Refining a nanobody against a Burkholderia XRE family regulator

A binder at this site has to cover hydrophobic side chains while accommodating the charged and polar groups between them. The target, an XRE family transcriptional regulator from Burkholderia, presents a largely helical surface where leucines and phenylalanines lie among acids, arginines and amides. All structures and outcomes here are predictions, with no experimental affinity measurements behind them.

Target sequence: MADTIEQIRWRNFEFLFQQFKDDLRRGDPGAPDRGMLKKFAERLDLNPIYLSQINNHRKVIGTETADKIEKRLNLEPGWMDTDHSLESLADNDDARAFNEAVMALYAQAPEASKSALLKIFSALVAGKPLDQIK

Starting nanobody: EVQLQASGGGLVQPGGSLRLSCAASGITVRTYSMSWYRQAPGKQREVVATINIFGDITYQDSVEGRFTISRDMAKNTVYLQMNSLKPEDTAVYFCNAARYGSPYLDYWGQGTQVTVSS

Structure prediction before any mutation:
């Protein structure tokens, strides 16, 4: 089951909104969630009611809105349409444990073996059979 | 390669002033939320000042009114003007850059020592 463009855009919006809240709380740790969405809409130059409907999944994020979000947050064109699931894995317990194990393996490996590990992982990501890796 | 070069620290008497500079390369300060942090011996690193991509500025309560964060887009540099320095401001100061769209992937500069003593 592949995600639709609308589902990808919603997930990306939620991630960016959380980043905005964290950004404001860095200098004001007690800032309440209330009002944060309105502030975000103001910074994005978007209607607060429309953004609230987006946040509640009652409205889809159209192409013009996605482009505007990208420009206002200095994201590369098309960022809103790209699946960033790997970046969100940092909050997943299984993914975090896997990453820690991989990092430990890499740290223990001899230098020559590090290059081999990179070749193996790159081949797996590209869908290449492991028996073709020298 | 991203580099943040912090400089301008030193030894200064109470009541004195210093200006810290954080020269950035590999990124543009316009598109990052730029912060100054400090860490005193035996203490946790704490935020001192932030200027975000929208120009919103925040300060830790203990430095508000005495410190000023600013940026120079042409020089790709962020500053921390520190006035009315107190012994409590003694710490290693670090600059930090964060942007939207990446999983909170911060860049950190090497620290610059600020010592406020007679």
């Amino acid at each position: 089951m592949a995600d639709t463009i609308e589902q990808i855009r919603w997930r990306n919006f939620e991630f960016l909104f959380q980043q905005f809240k964290d950004d404001l709380r860095r200098g004001d740790p007690g800032a309440p969630d209330r009002g944060m969405l309105k502030k975000f809409a103001e910074r994005l130059d978007l209607n607060p009611i429309y953004l609230s409907q987006i946040n509640n999944h009652r409205k889809v994020i159209g192409t013009e809105t996605a482009d505007k979000i990208e420009k206002r947050l200095n994201l590369e064109p098309g960022w809103m349409d790209t699946d960033h699931s790997l970046e969100s894995l940092a909050d997943n317990d299984d993914a975090r444990a896997f990453n820690e194990a991989v990092m430990a393996l890499y740290a223990q490996a001899p230098e020559a073996s590090k290059s081999a590990l990179l070749k193996i992982f790159s081949a797996l990501v590209a869908g290449k059979p492991l028996d073709q890796i020298k | 390669e991203v580099q943040l070069q912090a400089s301008g620290g030193g030894l200064v008497q109470p009541g004195g002033s210093l200006r810290l500079s954080c020269a950035a390369s590999g990124i543009t300060v316009r598109t990052y939320s730029m912060s100054w942090y400090r860490q005193a011996p035996g203490k946790q690193r704490e935020v001192v000042a932030t200027i975000n991509i929208f120009g919103d500025i925040t300060y830790q309560d203990s430095v508000e009114g005495r410190f000023t964060i600013s940026r120079d887009m042409a020089k790709n540099t962020v500053y921390l003007q520190m006035n009315s320095l107190k012994p409590e401001d003694t710490a290693v100061y670090f600059c930090n850059a964060a942007r939207y769209g990446s999983p909170y992937l911060d860049y950190w500069g090497q620290g610059t020592q600020v010592t406020v003593s007679s």

Numbering is sequential along each chain and follows no antibody scheme. At the start, the binder's CDR2 residues Ile53 and Phe54 and its CDR3 residue Tyr100 converge on target Leu73, while binder Ser33 and Asn52 hydrogen-bond to target Asp23. Each variant is compared with the parent sequence, meaning the best design so far.

Against the target, the Tyr59Asn form is predicted to perform on a par with the parent sequence. Both the ring and the smaller amide at this CDR2 position only graze target Gly27, so there is probably little to lose. Binder Asp56 and Thr58 gain contact with target Leu24 without a clear benefit, and Tyr59 stays.

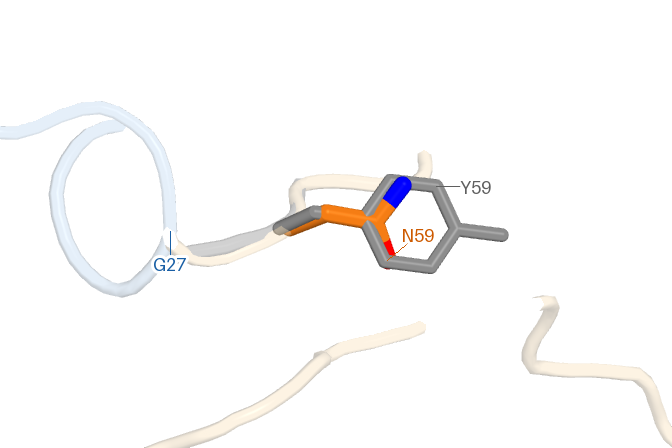
Tyr59Asn beside target Gly27, with the old side chain gray, the new one orange and target residues blue. Dashes in these pictures mark polar contacts in a single prediction; the text counts only contacts that most of the models share.

With Ile53Glu in CDR2, binding is expected to decrease sharply. Isoleucine rests against target Leu73, whereas the variant has no reliable pose. A likely reason is that a carboxylate gives up its water at a cost that a leucine cannot repay. The replacement is dropped.

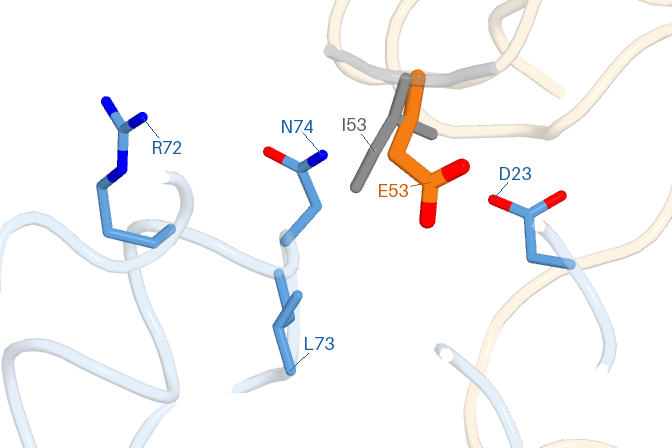
Ile53Glu overlaid on the parent pose, near target Asp23, Arg72, Leu73 and Asn74.

Predicted binding with Arg99Phe in CDR3 worsens greatly. The arginine donates a hydrogen bond to the backbone of target Asn74, which phenylalanine cannot do. Because the variant cannot be placed with confidence, the lost bond and the ring's rigid bulk both remain possible causes. Arg99 is retained.

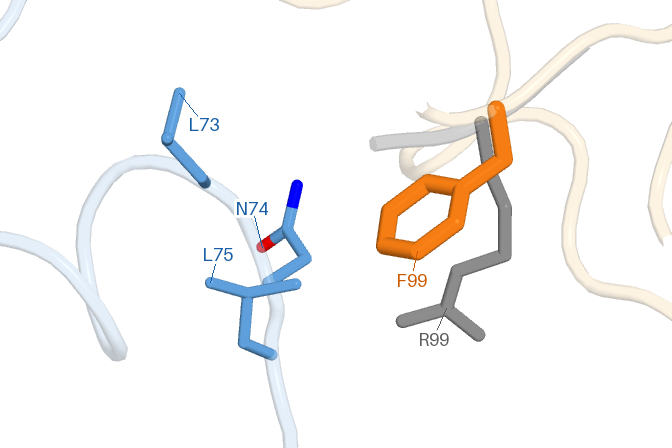
Arg99Phe overlaid on the parent pose, near target Leu73, Asn74 and Leu75.

The variant combining Ser33Tyr, Thr50Asp and Tyr104Trp is predicted to bind far less tightly, and it yields no dependable pose. In the parent, CDR1 Ser33 hydrogen-bonds to target Asp23 and Arg26, CDR2 Thr50 brushes the same pair, and CDR3 Tyr104 has no steady partner. Tyrosine may crowd the serine's space, and aspartate may repel target Asp23, but the effects cannot be separated. None is kept.

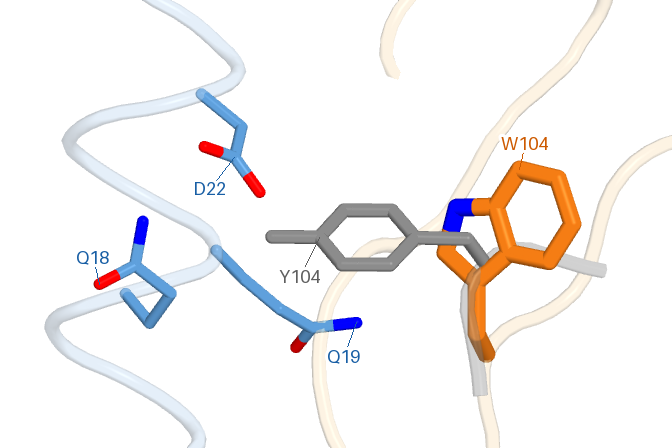
Tyr104Trp overlaid on the parent pose, near target Gln18, Gln19 and Asp22.

The complex bearing Ile53Arg, Arg99Pro and Ser102Thr is likely much looser, again with no trustworthy pose. Binder Ser102 only skims target Phe15, Gln19 and Glu87, but the other replacements put a charge beside target Leu73 and remove the donor to the Asn74 backbone. Both charges have now fared badly at position 53, consistent with a hydrophobic preference, although proline could also distort CDR3. The parent stands.

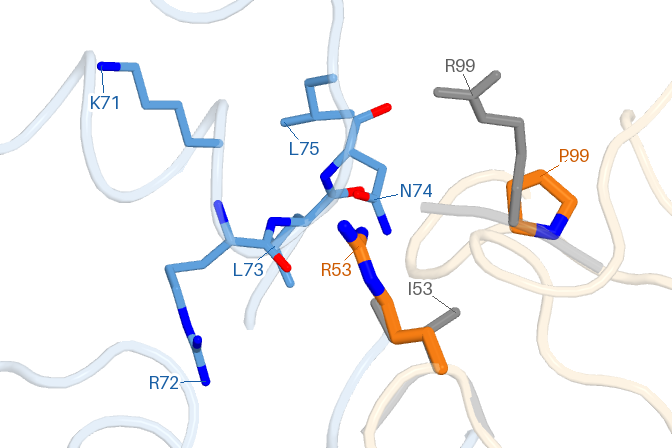
Ile53Arg and Arg99Pro overlaid on the parent pose, near target Lys71 through Leu75.

The form carrying Phe54Tyr, Asp56Ser and Tyr104Leu is predicted to perform far worse, and its placement is unresolved. In the parent's CDR2, Phe54 lies against target Phe20, Arg43 and Leu73, and Asp56 forms a salt bridge with that arginine. Adding a hydroxyl to a mostly nonpolar contact and removing the neighboring charge could each be costly. All three are discarded.

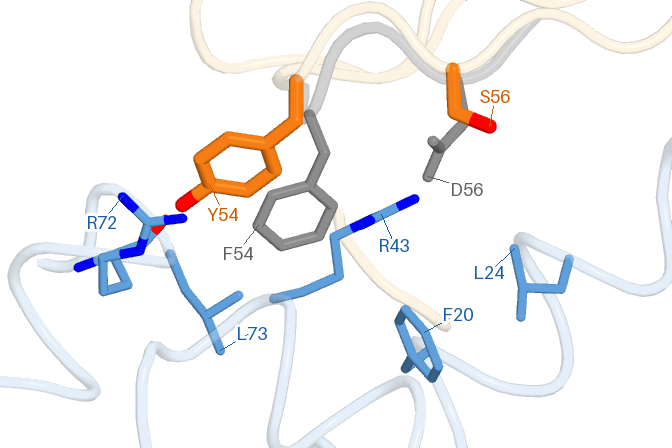
Phe54Tyr and Asp56Ser overlaid on the parent pose, near target Phe20, Leu24, Arg43, Arg72 and Leu73.

Once Ser102Leu, Pro103Phe and Tyr104Arg enter CDR3, binding is expected to fall steeply. The binder adopts another pose, in which positions 102 and 103 lose their light contacts around target Phe15 and Glu87. Arg104 forms a salt bridge with target Asp22 but also approaches the like-charged Arg26. The two larger hydrophobic residues may not suit the original arrangement, though neither is tested alone. The set is dropped.

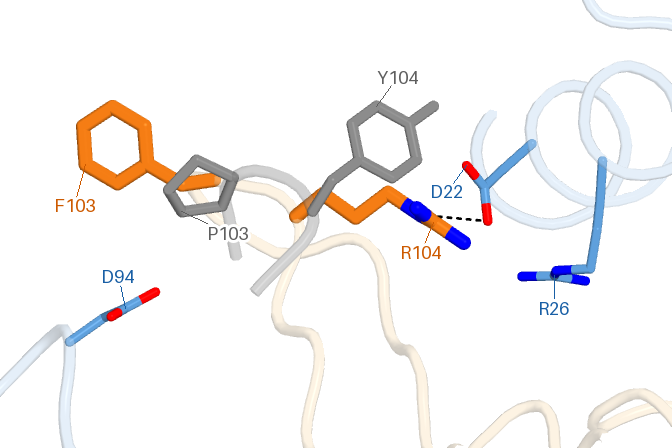
Tyr104Arg and Pro103Phe in the variant's pose, with target Asp22, Arg26 and Asp94.

Modelled binding with Thr58Asn, Tyr100Arg and Ser102Leu weakens substantially, and the pose changes. Binder position 58 loses its contact with target Gly27, while the Leu102 backbone hydrogen-bonds to target Ser88. Tyr100 had nestled among target Leu16, Gln19, Phe20 and Leu73; arginine instead meets Gln18, Gln19 and Asp22. Its salt bridge to Asp22 may be a poor exchange for that packing. The parent is unchanged.

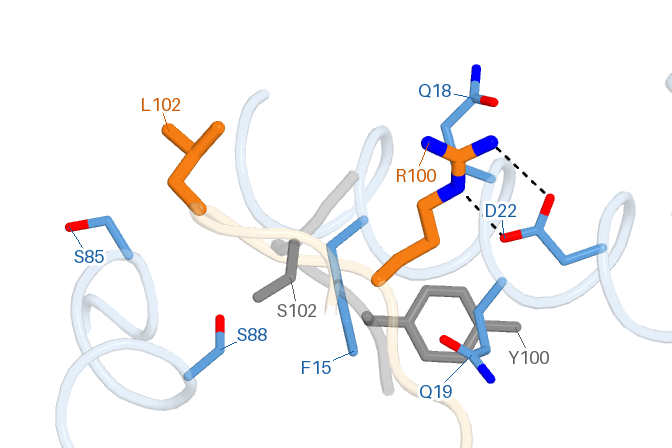
Tyr100Arg and Ser102Leu in the variant's pose, with target Phe15, Gln18, Gln19, Asp22, Ser85 and Ser88.

The variant with Arg30Tyr, Arg99Ala and Tyr104Phe is predicted to bind about as tightly as the parent sequence. In a shifted pose, CDR1 position 30 loses a faint contact with target Asn74, Ala99 grazes target Gln19, and Phe104 reaches target Val125. The hydrogen bond from Arg99 is thus dispensable in this combination. Shape may explain the trouble with phenylalanine and proline there, or new contacts may compensate here. Nothing is carried forward.

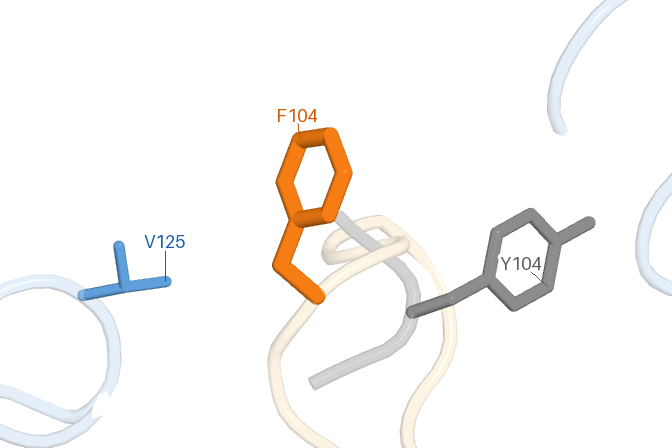
Tyr104Phe in the variant's pose, beside target Val125.

The complex bearing Thr31Glu, Tyr104Arg and Asp106Glu is likely tighter than the parent's. In CDR1, Glu31 keeps the threonine's contact with target Asn74, while CDR3 position 106 still has no steady partner. Arg104 now lies against target Gln19 and forms a salt bridge with Asp23, despite nearby Arg26. Elsewhere, binder Tyr37 hydrogen-bonds to target Arg26, binder Asp56 gains target Leu24 and Lys39, and binder Asn52 loses its bond to Asp23.

The Arg104 salt bridge is a plausible contributor, but the same replacement fared badly with other companions, so credit belongs to the set. This variant becomes the parent sequence.

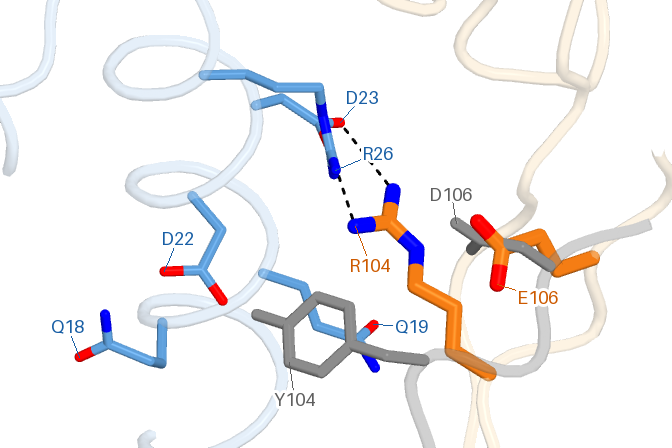
Tyr104Arg and Asp106Glu, with target Gln18, Gln19, Asp22, Asp23 and Arg26.

Against the target, the form with Glu31Thr, Arg104Asp and Glu106Asp is predicted to perform far worse than this new parent. The pose changes, and none of the three positions holds a steady contact. Aspartate cannot reproduce the arginine's pairing with target Asp23, but the two reversions prevent blaming charge alone. The set is rejected.

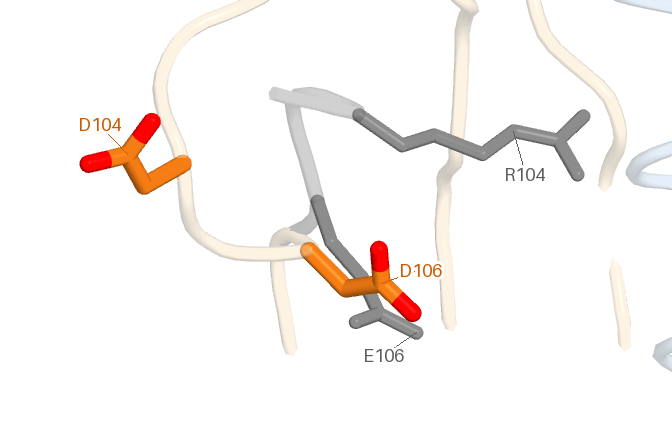
Arg104Asp and Glu106Asp in the variant's pose, with no target residue close enough to draw.

With Glu31Tyr alone, binding is expected to drop markedly. Position 31 leaves target Asn74 and only brushes Glu76. As the binder shifts, its Arg30, Tyr32 and Asn52 gain hydrogen bonds, but Ile53 loses target Leu73, Phe54 loses its packing on Arg43, and Asp56 loses Leu24. The ring seems to displace CDR2 where threonine and glutamate both fit. Glu31 stays.

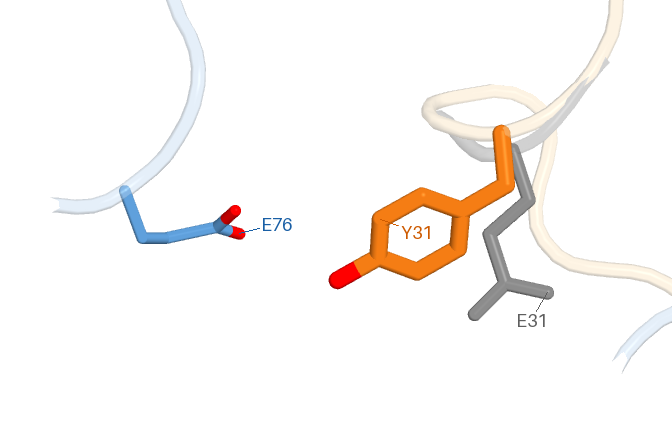
Glu31Tyr in the variant's pose, beside target Glu76.

Predicted binding with Tyr100Arg, now on its own, worsens greatly. The pose changes as the arginine abandons target Leu16, Phe20 and Leu73 for Phe15, Gln18, Gln19 and a salt bridge with Asp22. This isolates what the earlier combination suggested: an ion pair apparently cannot substitute for the ring in the hydrophobic patch. Tyr100 is retained.

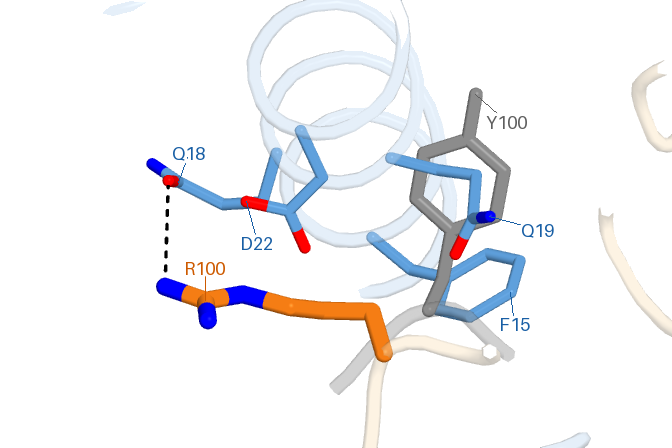
Tyr100Arg in the variant's pose, with target Phe15, Gln18, Gln19 and Asp22.

The variant with Thr58Tyr, Ser102Tyr and Arg104Glu is predicted to bind about as tightly as the parent sequence. Tyr58 still covers target Leu24 and Gly27 but loses a hydrogen bond to the Gly27 backbone. Position 102 trades target Phe15, His84 and Ser88 for packing on Leu75 and Trp79 and a bond to the Glu76 backbone. Glu104 gives up the Asp23 salt bridge and sits near the like-charged target Asp91. New packing may offset these costs, and a positive charge at 104 is evidently not obligatory. The parent stands.

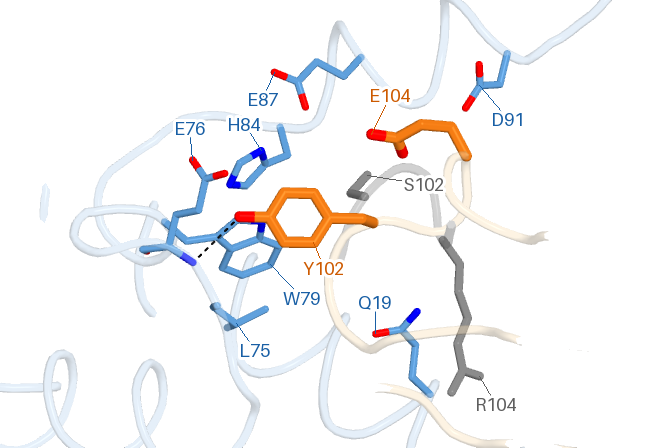
Ser102Tyr and Arg104Glu, with target Gln19, Leu75, Glu76, Trp79, His84, Glu87 and Asp91.

The complex bearing Pro103Gly is likely tighter than the parent's. Proline leans on target Glu87, while glycine scarcely reaches Glu87 and Asp91. The gains appear at its CDR3 neighbors: Tyr100 now contacts and hydrogen-bonds to target Asp23, and Ser102 bonds to target Trp79. A freer backbone probably lets the loop settle, outweighing the lost links from binder Tyr37 to Arg26 and from Asp56 to Leu24 and Lys39. Gly103 joins the parent sequence.

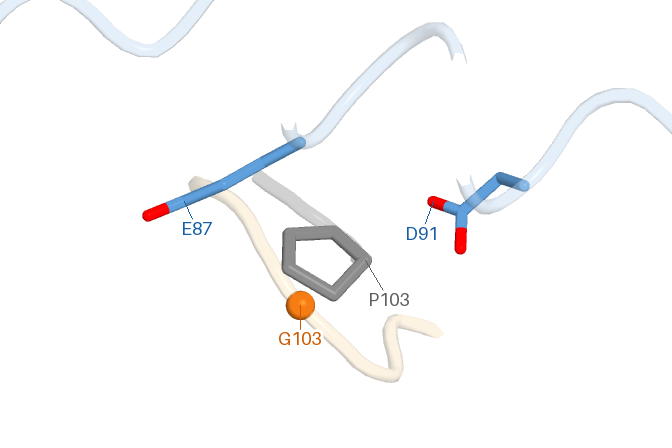
Pro103Gly, with target Glu87 and Asp91.

The form with Ser33Gly, Asn52Gly and Asp56Glu is predicted to perform far worse. Gly33 loses the serine's hydrogen bond to target Asp23, and position 52 remains marginal. Glu56 preserves the salt bridge with target Arg43 and reaches Phe20, but the pose shifts. Despite new contacts, binder Glu31 leaves Asn74, Ile53 leaves Leu73, and Phe54 leaves Arg43. Keeping the ion pair appears insufficient when the surrounding packing moves, and the set is dropped.

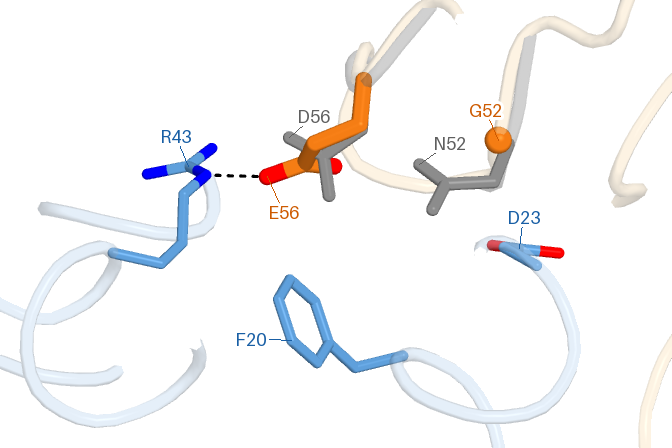
Asp56Glu and Asn52Gly in the variant's pose, with target Phe20, Asp23 and Arg43.

The best design carries Thr31Glu, Pro103Gly, Tyr104Arg and Asp106Glu. It has a confidently modelled interface and is predicted to bind far better than the starting nanobody.

Final sequence: EVQLQASGGGLVQPGGSLRLSCAASGITVREYSMSWYRQAPGKQREVVATINIFGDITYQDSVEGRFTISRDMAKNTVYLQMNSLKPEDTAVYFCNAARYGSGRLEYWGQGTQVTVSS

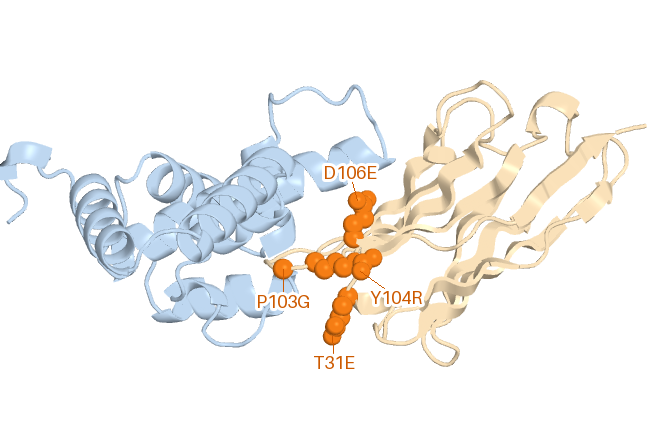
The final complex, with the target pale blue, the binder pale orange and side chains that differ from the start as orange spheres.

For this target, the predictions favor a hydrophobic center: an aliphatic residue at binder position 53 and aromatic rings at 54 and 100, together covering target Leu16, Phe20 and Leu73. Around it, they favor short polar partners. Binder Ser33 and the Tyr100 hydroxyl meet target Asp23, Asp56 pairs with target Arg43, and Thr58 bonds to the target's Gly27 backbone. In CDR3, the Gly101 backbone bonds to target Gln19, and a flexible Gly103 accompanies Ser102 bonding to target Trp79, His84 and Glu87. Glu31, Arg104 and Glu106 are supported as a group, though only Glu31, against target Asn74, is among the final model's main contacts.

The predictions disfavor charge at binder position 53, arginine at 100, tyrosine at 31 and phenylalanine at 99. More broadly, they weigh against gaining a salt bridge or hydrogen bond at the expense of the packing around target Leu73.